The target was a TetR family transcriptional regulator from Butyrivibrio: MKNIEKNNEEKILDATLRVIESHTISGTRISLIAKEADMLQSNVLYYYKTKEEILVAMQKRILDIFPKLREELRDNTEDTLESALEVFSKNEENLLKNFPEYNHAEMDFWVQSRTDEDTRTRFSQSYDLWRQEIRDVLVKYVPDLPDNLKEILPAQYVSMLEGFTIQYLIDENKIDMTEYFALSRQLILNMVKPYIK

The starting binder was a nanobody, numbered sequentially along its chain: ELQLVESGGGLVQAGGSLTVSCAASGFTLGIYAMHWSRQAPGKERELVATIFKRGLILYADTVKGRFTISRDNAKNTLYLQMNSLKPEDTAMYYCARSDLLKPEKEYWGQGTQVTVSG

Computed backbone of the complex, before any changes:
Amino acid sequence: MKNIEKNNEEKILDATLRVIESHTISGTRISLIAKEADMLQSNVLYYYKTKEEILVAMQKRILDIFPKLREELRDNTEDTLESALEVFSKNEENLLKNFPEYNHAEMDFWVQSRTDEDTRTRFSQSYDLWRQEIRDVLVKYVPDLPDNLKEILPAQYVSMLEGFTIQYLIDENKIDMTEYFALSRQLILNMVKPYIK
Amino acid sequence: ELQLVESGGGLVQAGGSLTVSCAASGFTLGIYAMHWSRQAPGKERELVATIFKRGLILYADTVKGRFTISRDNAKNTLYLQMNSLKPEDTAMYYCARSDLLKPEKEYWGQGTQVTVSG
Repeated sequence: MKNIEKNNEEKILDATLRVIESHTISGTRISLIAKEADMLQSNVLYYYKTKEEILVAMQKRILDIFPKLREELRDNTEDTLESALEVFSKNEENLLKNFPEYNHAEMDFWVQSRTDEDTRTRFSQSYDLWRQEIRDVLVKYVPDLPDNLKEILPAQYVSMLEGFTIQYLIDENKIDMTEYFALSRQLILNMVKPYIK
Repeated sequence: ELQLVESGGGLVQAGGSLTVSCAASGFTLGIYAMHWSRQAPGKERELVATIFKRGLILYADTVKGRFTISRDNAKNTLYLQMNSLKPEDTAMYYCARSDLLKPEKEYWGQGTQVTVSG
């Protein structure tokens, strides 16, 4: 029972991601999710009583992948600011190249956040975590960084990463991903350089 | 000497199941990210599944719910259990030691053929 239950919940979320990718959230229906999962609608409703419950679980799964992958990448970093910053850009690169469905669905949830307070709150918490992880890296390697740069540079780095993601999802291969992310890191490194030592 | 040796490929009917394995020697498999990739004739190699050091697992969209990646650290072996196989799953399956920060350092096996008829 528990193993069957967990497998079916994962099947429903996997199907939901594929339906969102092809129909967006506004076009998502439980009937489409059930068809994609090869399940009866009644079986889907056994696990999630409403479309909204499925979408909450889906957003949480999407937002959880990014920090988990960053954690895995940190095991391979060198003890330098550049290597630590690379964790964030390589995280985006890996997801865009290999698992872009997460980024597609993320954009749809971003739109939903305009009218759904809970969706917005979960995104706000995710952005806070992302900025804080970058801030922690900057403070570790550049302890004398002024307070205004500690606040703003993480947000700017997030913007460079997310801005590329938005462009890439529209028009793959127009901008060299590796060169863009290398320049993004170099811009951050150049800004903090006067405060090292 | 680093070695990754895949085995367990073969011919399977559509709807069937197959498990391929990858024996590692020369390094401890469990402290690296490991992945399976596949390459069908005339197509580019594509990522199938990754298992990371800390236990995160990611699957390609085309295999989610049907394939399971796992490892046995005592045997230093990586597995891919493939269920509900389709003709589209026909490919050479490769095991690799991943390096997502430095892809040029990835180490690859020679592959095992999986053919799905039917």

All structures and binding effects described here came from computation rather than measurement.

Computed against the starting sequence, the first mutant, G55D with L58I in CDR2, was negative for binding. Ile58 kept leucine's contacts with target Ile65 and Phe99, while Asp55 found no steady partner. Gly55 had grazed target Glu72, so an acid there may have been unwelcome.

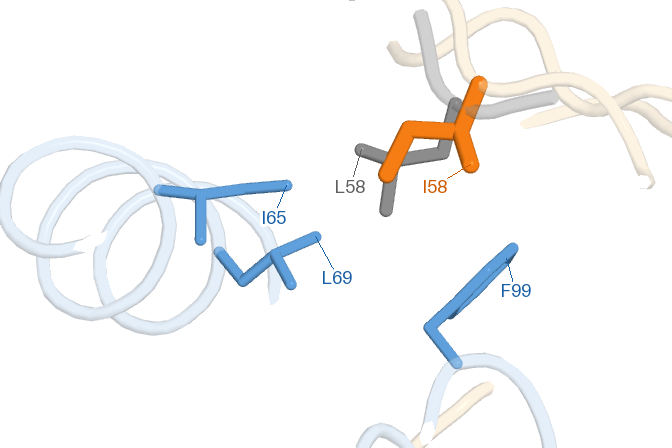
L58I beside target Ile65, Leu69 and Phe99, with the old side chain gray, the new one orange and target residues blue. The close-ups each come from a single predicted structure, whose polar contacts are dashed; the description keeps to bonds found in a majority of the models.

Should the binder carry F52Y and L101M, the prediction ran, its affinity would rise. Tyr52 still lay against target Leu69 and Glu72 and added a hydrogen bond to Asn94, which phenylalanine's side chain cannot form. In CDR3, flexible Met101 kept target Leu73 and Lys90 while trading Asn76 and Thr77 for Glu86. Either change could have helped, and this mutant became the parent sequence.

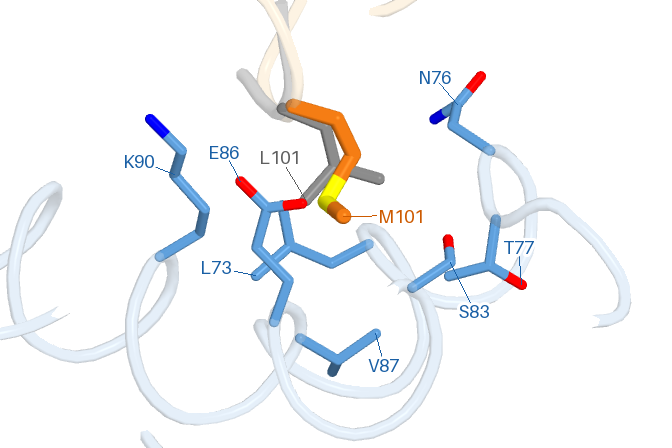
L101M among target Leu73, Asn76, Thr77, Glu86 and Lys90.

With L58I and M101G, the binder was predicted to hold the target far less firmly, and no reliable pose emerged. Leu58 had touched target Ile65, Phe99 and Tyr102, and Met101 had rested on Leu73, Glu86 and Lys90. Reshaping one hydrophobic anchor while removing another probably cost too much packing.

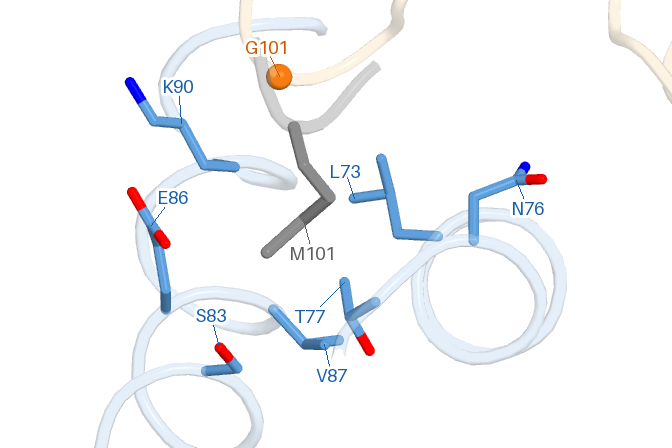
M101G near target Leu73, Glu86 and Lys90.

The Y52L and R54V mutant was modelled as a much worse binder than the parent sequence. In a shifted pose, Leu52 only brushed the target and lacked the bond to Asn94. Val54 lay against target Ile65, Lys68 and Leu69, with no charge to sustain arginine's salt bridge to Asp75.

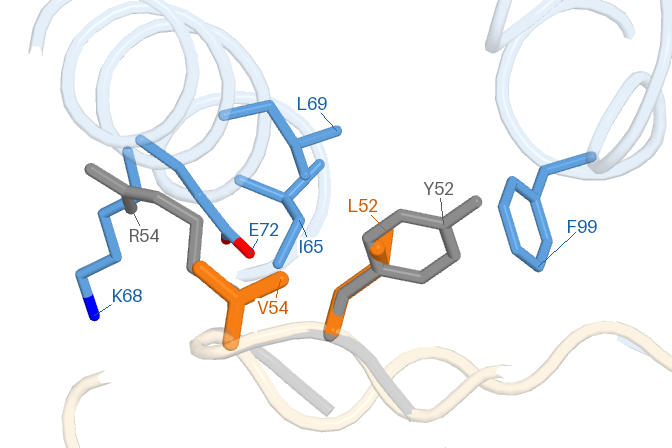
R54V and Y52L near target Ile65, Lys68, Leu69 and Glu72, with the old binder laid onto the new pose.

Together, Y52N, L58M and L100W were computed to be negative for binding. Asn52 hydrogen-bonded to target Glu72 but lost Leu69 and Asn94, which Met58 and Trp100 respectively picked up. These gains apparently did not offset the losses, which included the backbone hydrogen bonds from binder Lys53 and Arg54 to target Glu72.

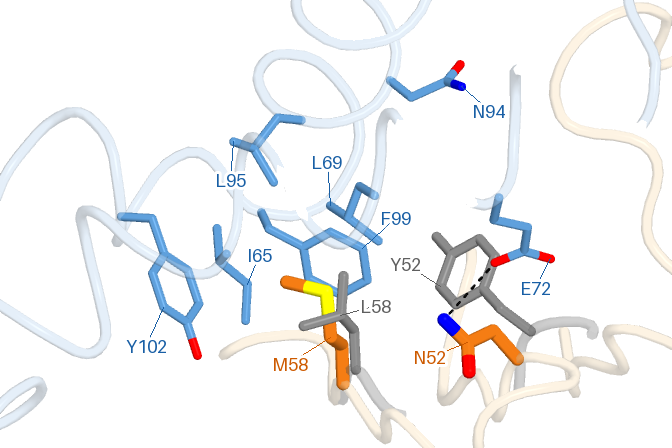
L58M and Y52N among target Ile65, Leu69, Glu72, Asn94 and Phe99.

A binder carrying I31N, T50V and K105N was expected to gain affinity. Thr50 in CDR2 had scarcely reached target Phe99, whereas Val50 packed against it, plausibly because a methyl suits an aromatic neighbor better than a hydroxyl does. Binder positions 31 and 105 made no steady contact before or after, though they may have contributed. All three changes entered the parent sequence.

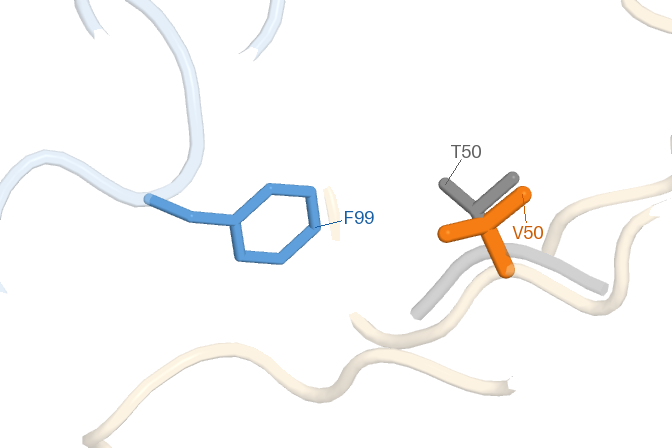
T50V beside target Phe99.

With L56Y and E106D, the modelled binder held the target more firmly, and both changes were kept. Leu56 had touched target Lys68 and Leu69; Tyr56 lay against Ile65 and Lys68, whose aliphatic portions can support a broad ring. Binder position 106 still had no steady partner. Elsewhere, binder Arg54 gained a salt bridge to target Glu72, and Leu100 a backbone hydrogen bond to Asn94.

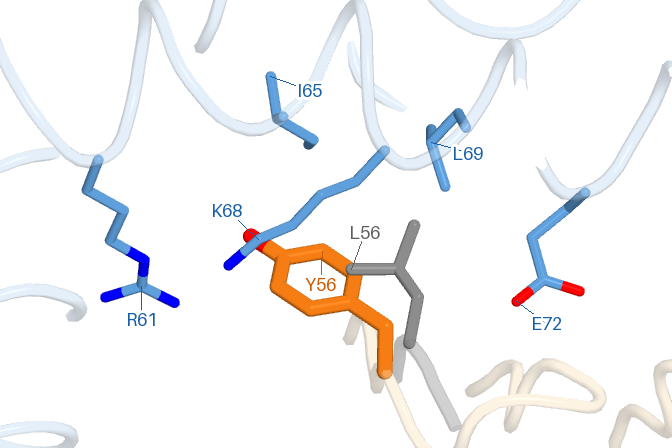
L56Y near target Ile65, Lys68 and Leu69.

The Y52D, K53S and L58E mutant was a far worse predicted binder than the parent sequence and could not be placed reliably. Acids replaced side chains that had covered target Leu69, Ile65 and Phe99, and serine could not keep lysine's salt bridge to Asp75. Burial of charge and repulsion from the target's acids were both plausible penalties.

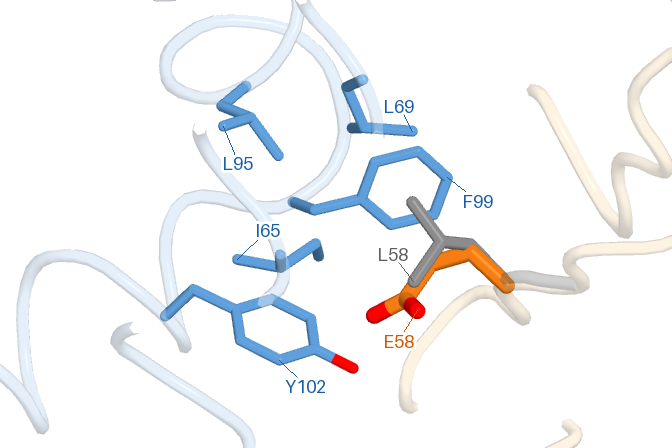
L58E near target Ile65, Phe99 and Tyr102, with the mutant laid onto the earlier pose.

Computed against the parent sequence, R54K with L100I was unfavorable for binding. Ile100 kept leucine's contacts, and Lys54 still paired with target Glu71 and Asp75, but its salt bridge to Glu72 was gone, as was that from binder Lys53 to Asp75. Arginine's broad guanidinium group may span this acidic cluster better than an amine.

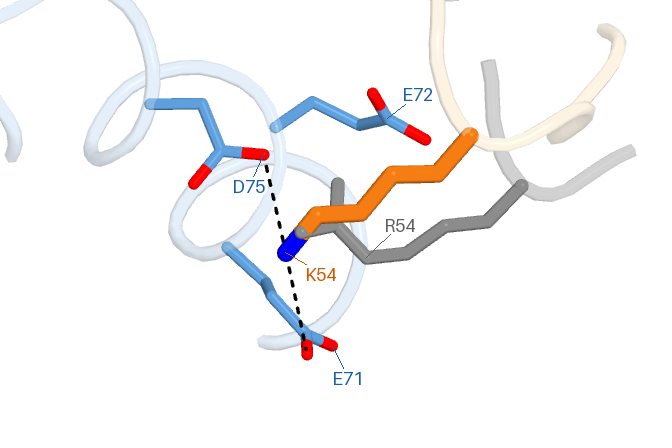
R54K facing target Glu71, Glu72 and Asp75.

Were the binder to carry Y52R, R54N and P103S, its predicted affinity would fall sharply. No dependable pose was found. Binder Pro103 had only skimmed the target, so the likelier causes were the loss of the ring against target Leu69 and of the charge facing the acidic cluster from position 54.

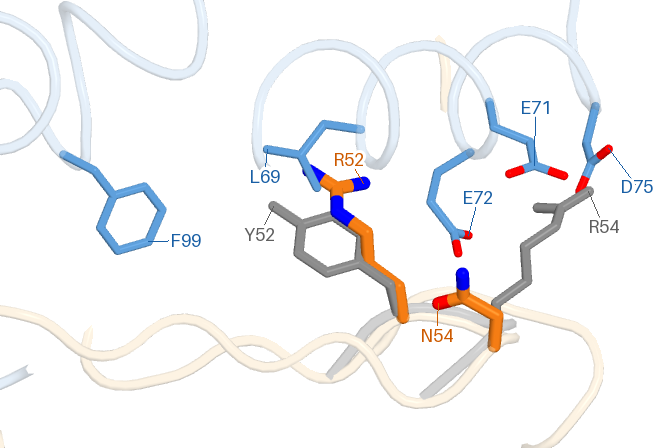
R54N and Y52R near target Leu69, Glu71, Glu72 and Asp75, with the mutant laid onto the earlier pose.

With Y52F and L100Y, the binder's computed hold was much weaker. Phe52 kept tyrosine's packing, while Tyr100 retained target Leu73 and its backbone bond to Asn94 but left Glu72. Binder Met101 also lost target Asn76. The larger ring may have strained CDR3, although these modest differences hardly explained so large a loss.

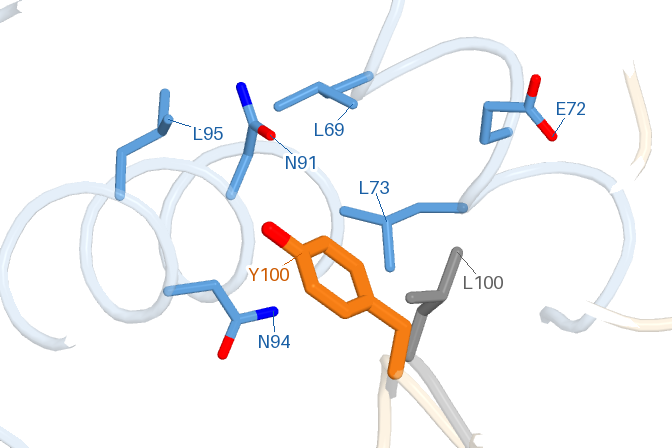
L100Y among target Glu72, Leu73 and Asn94.

The Y52F and R54K mutant was predicted to bind worse than the parent sequence. Phe52 again rested on target Leu69 and Glu72. Lys54 kept the backbone bond to Glu72 but none of arginine's salt bridges, suggesting that positive charge alone was insufficient.

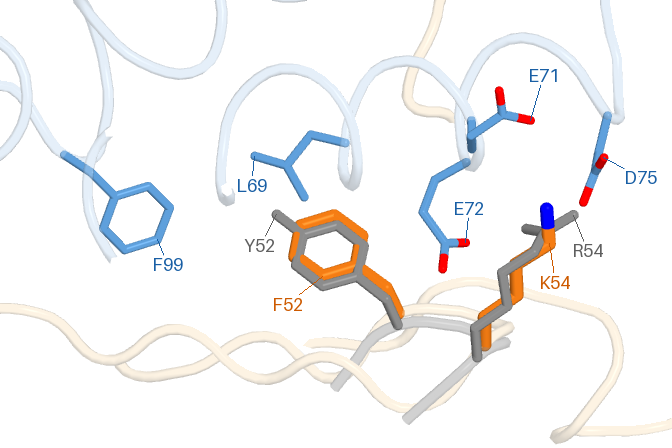
R54K and Y52F near target Leu69, Glu71, Glu72 and Asp75.

The computed effect of Y52H with L58N was strongly negative. His52 gained a hydrogen bond to target Glu72, but the pose shifted, Asn58 lacked leucine's contacts with Ile65 and Tyr102, and binder Leu47 left target Asn98 and Phe99. A polar amide was probably a poor match for this hydrophobic patch.

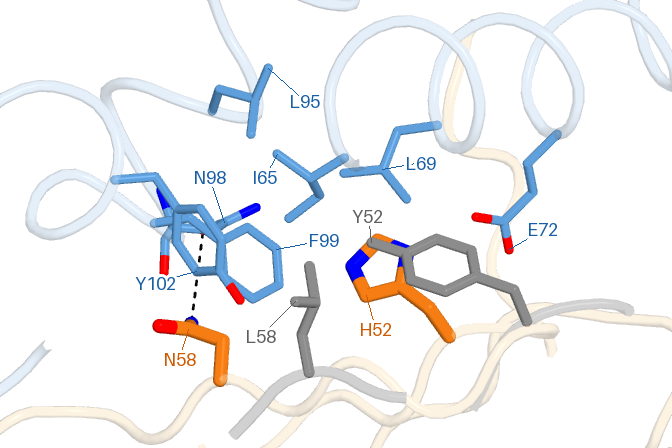
Y52H and L58N among target Ile65, Glu72, Asn98, Phe99 and Tyr102.

Should the binder carry K53R, R54Y and Y59V, its affinity was expected to drop steeply. Arg53 reproduced lysine's contacts, and binder position 59 remained peripheral. Tyr54 hydrogen-bonded to target Asp75, seemingly a poor exchange for salt bridges across the acidic cluster.

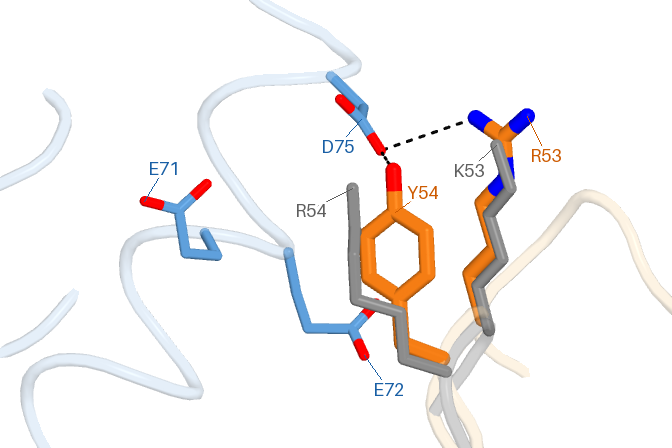
R54Y and K53R facing target Glu71, Glu72 and Asp75.

With R54H and P103Q, the modelled binder held the target far less firmly. His54 touched target Lys68 and Glu72 but made no salt bridges, as befits a mostly neutral side chain. Gln103 lost proline's faint contact with target Lys90 and Asn94 and may also have loosened CDR3.

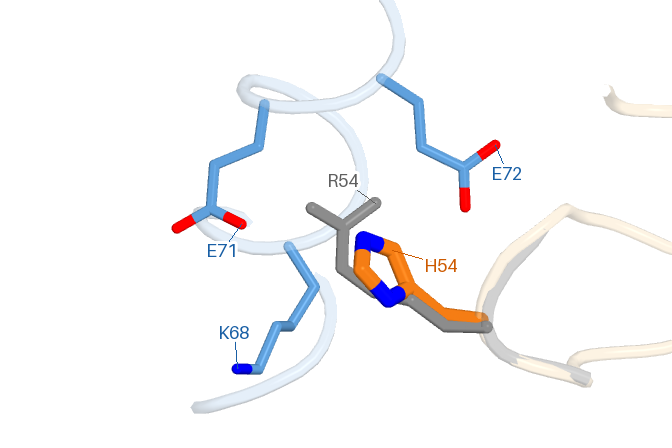
R54H near target Lys68, Glu71 and Glu72, with the old binder laid onto the new pose.

The R54G and Y56A mutant was a worse predicted binder than the parent sequence. Gly54 retained only the backbone bond to target Glu72, and Ala56 merely grazed Ile65 and Leu69. Lost salt bridges and ring packing could account for the decline, but the contacts did not explain why it was milder than in the Tyr54 and His54 mutants.

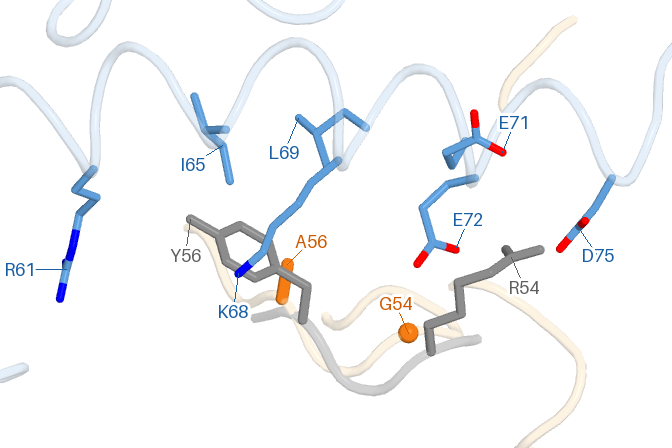
R54G and Y56A near target Ile65, Lys68, Glu71, Glu72 and Asp75.

Computed against the parent sequence, K53N with M101I was strongly negative for binding. Asn53 reduced the salt bridge with target Asp75 to a hydrogen bond. Ile101 gained a backbone bond to target Lys90 but lost Asn76 and Thr77, perhaps because its branched side chain lacked methionine's reach.

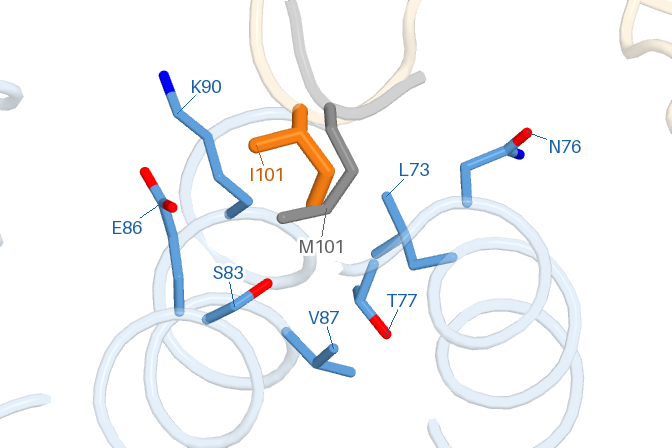
M101I among target Leu73, Asn76, Thr77, Glu86 and Lys90.

A binder carrying M101Y and P103L was expected to lose much affinity. Tyr101 formed hydrogen bonds with target Leu73 and Lys90 but likewise gave up Asn76 and Thr77, while Leu103 stayed marginal. Binder Arg54 also lost its salt bridges to target Glu71 and Glu72, suggesting that the disturbance spread beyond CDR3.

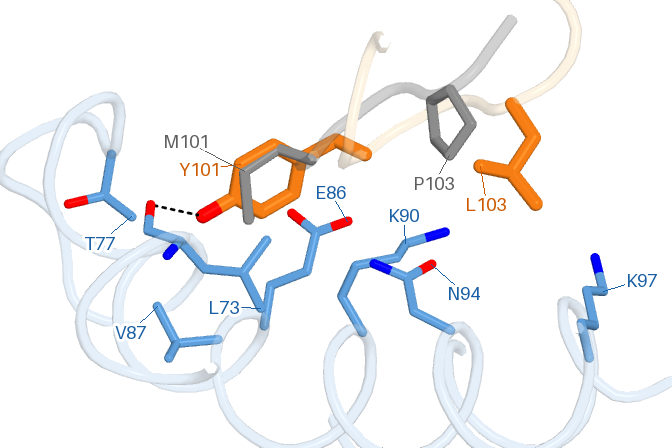
M101Y and P103L near target Leu73, Glu86, Lys90, Asn94 and Lys97.

The best design, predicted to bind far better than the start, carried I31N, T50V, F52Y, L56Y, L101M, K105N and E106D: ELQLVESGGGLVQAGGSLTVSCAASGFTLGNYAMHWSRQAPGKERELVAVIYKRGYILYADTVKGRFTISRDNAKNTLYLQMNSLKPEDTAMYYCARSDLMKPENDYWGQGTQVTVSG

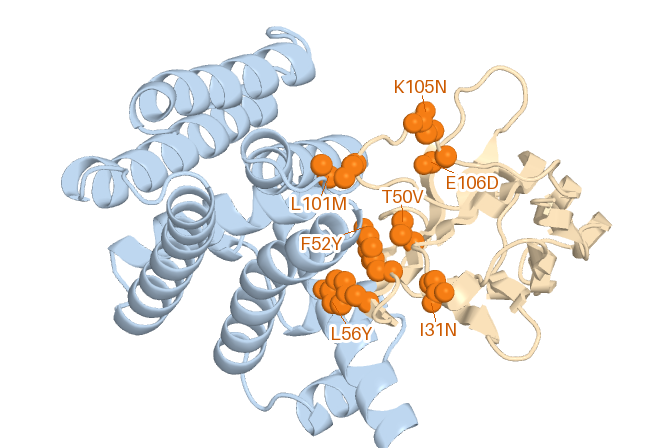
The final complex, with the target pale blue, the binder pale orange and side chains that differ from the start as orange spheres.

The predictions favored a CDR2 that matched two kinds of target surface. The patch around target Ile65, Leu69 and Phe99 suited aliphatic Val50 and Leu58 and aromatic Tyr52 and Tyr56, supported by framework Leu47. The acidic cluster of target Glu71, Glu72 and Asp75 suited a positive residue at binder position 53 and arginine at 54, both with backbone bonds to Glu72. In CDR3, Leu100 and long, flexible Met101 were preferred around target Leu73, while framework Asp61 and Lys64 met target Arg18 and Glu101. Because changes always came in groups, these individual preferences remained inferences. The predictions disfavored mutants with small or charged residues at binder position 52, polar residues at 58, neutral residues at 53, replacements for Arg54 or Pro103, or aromatic bulk at 100 or 101.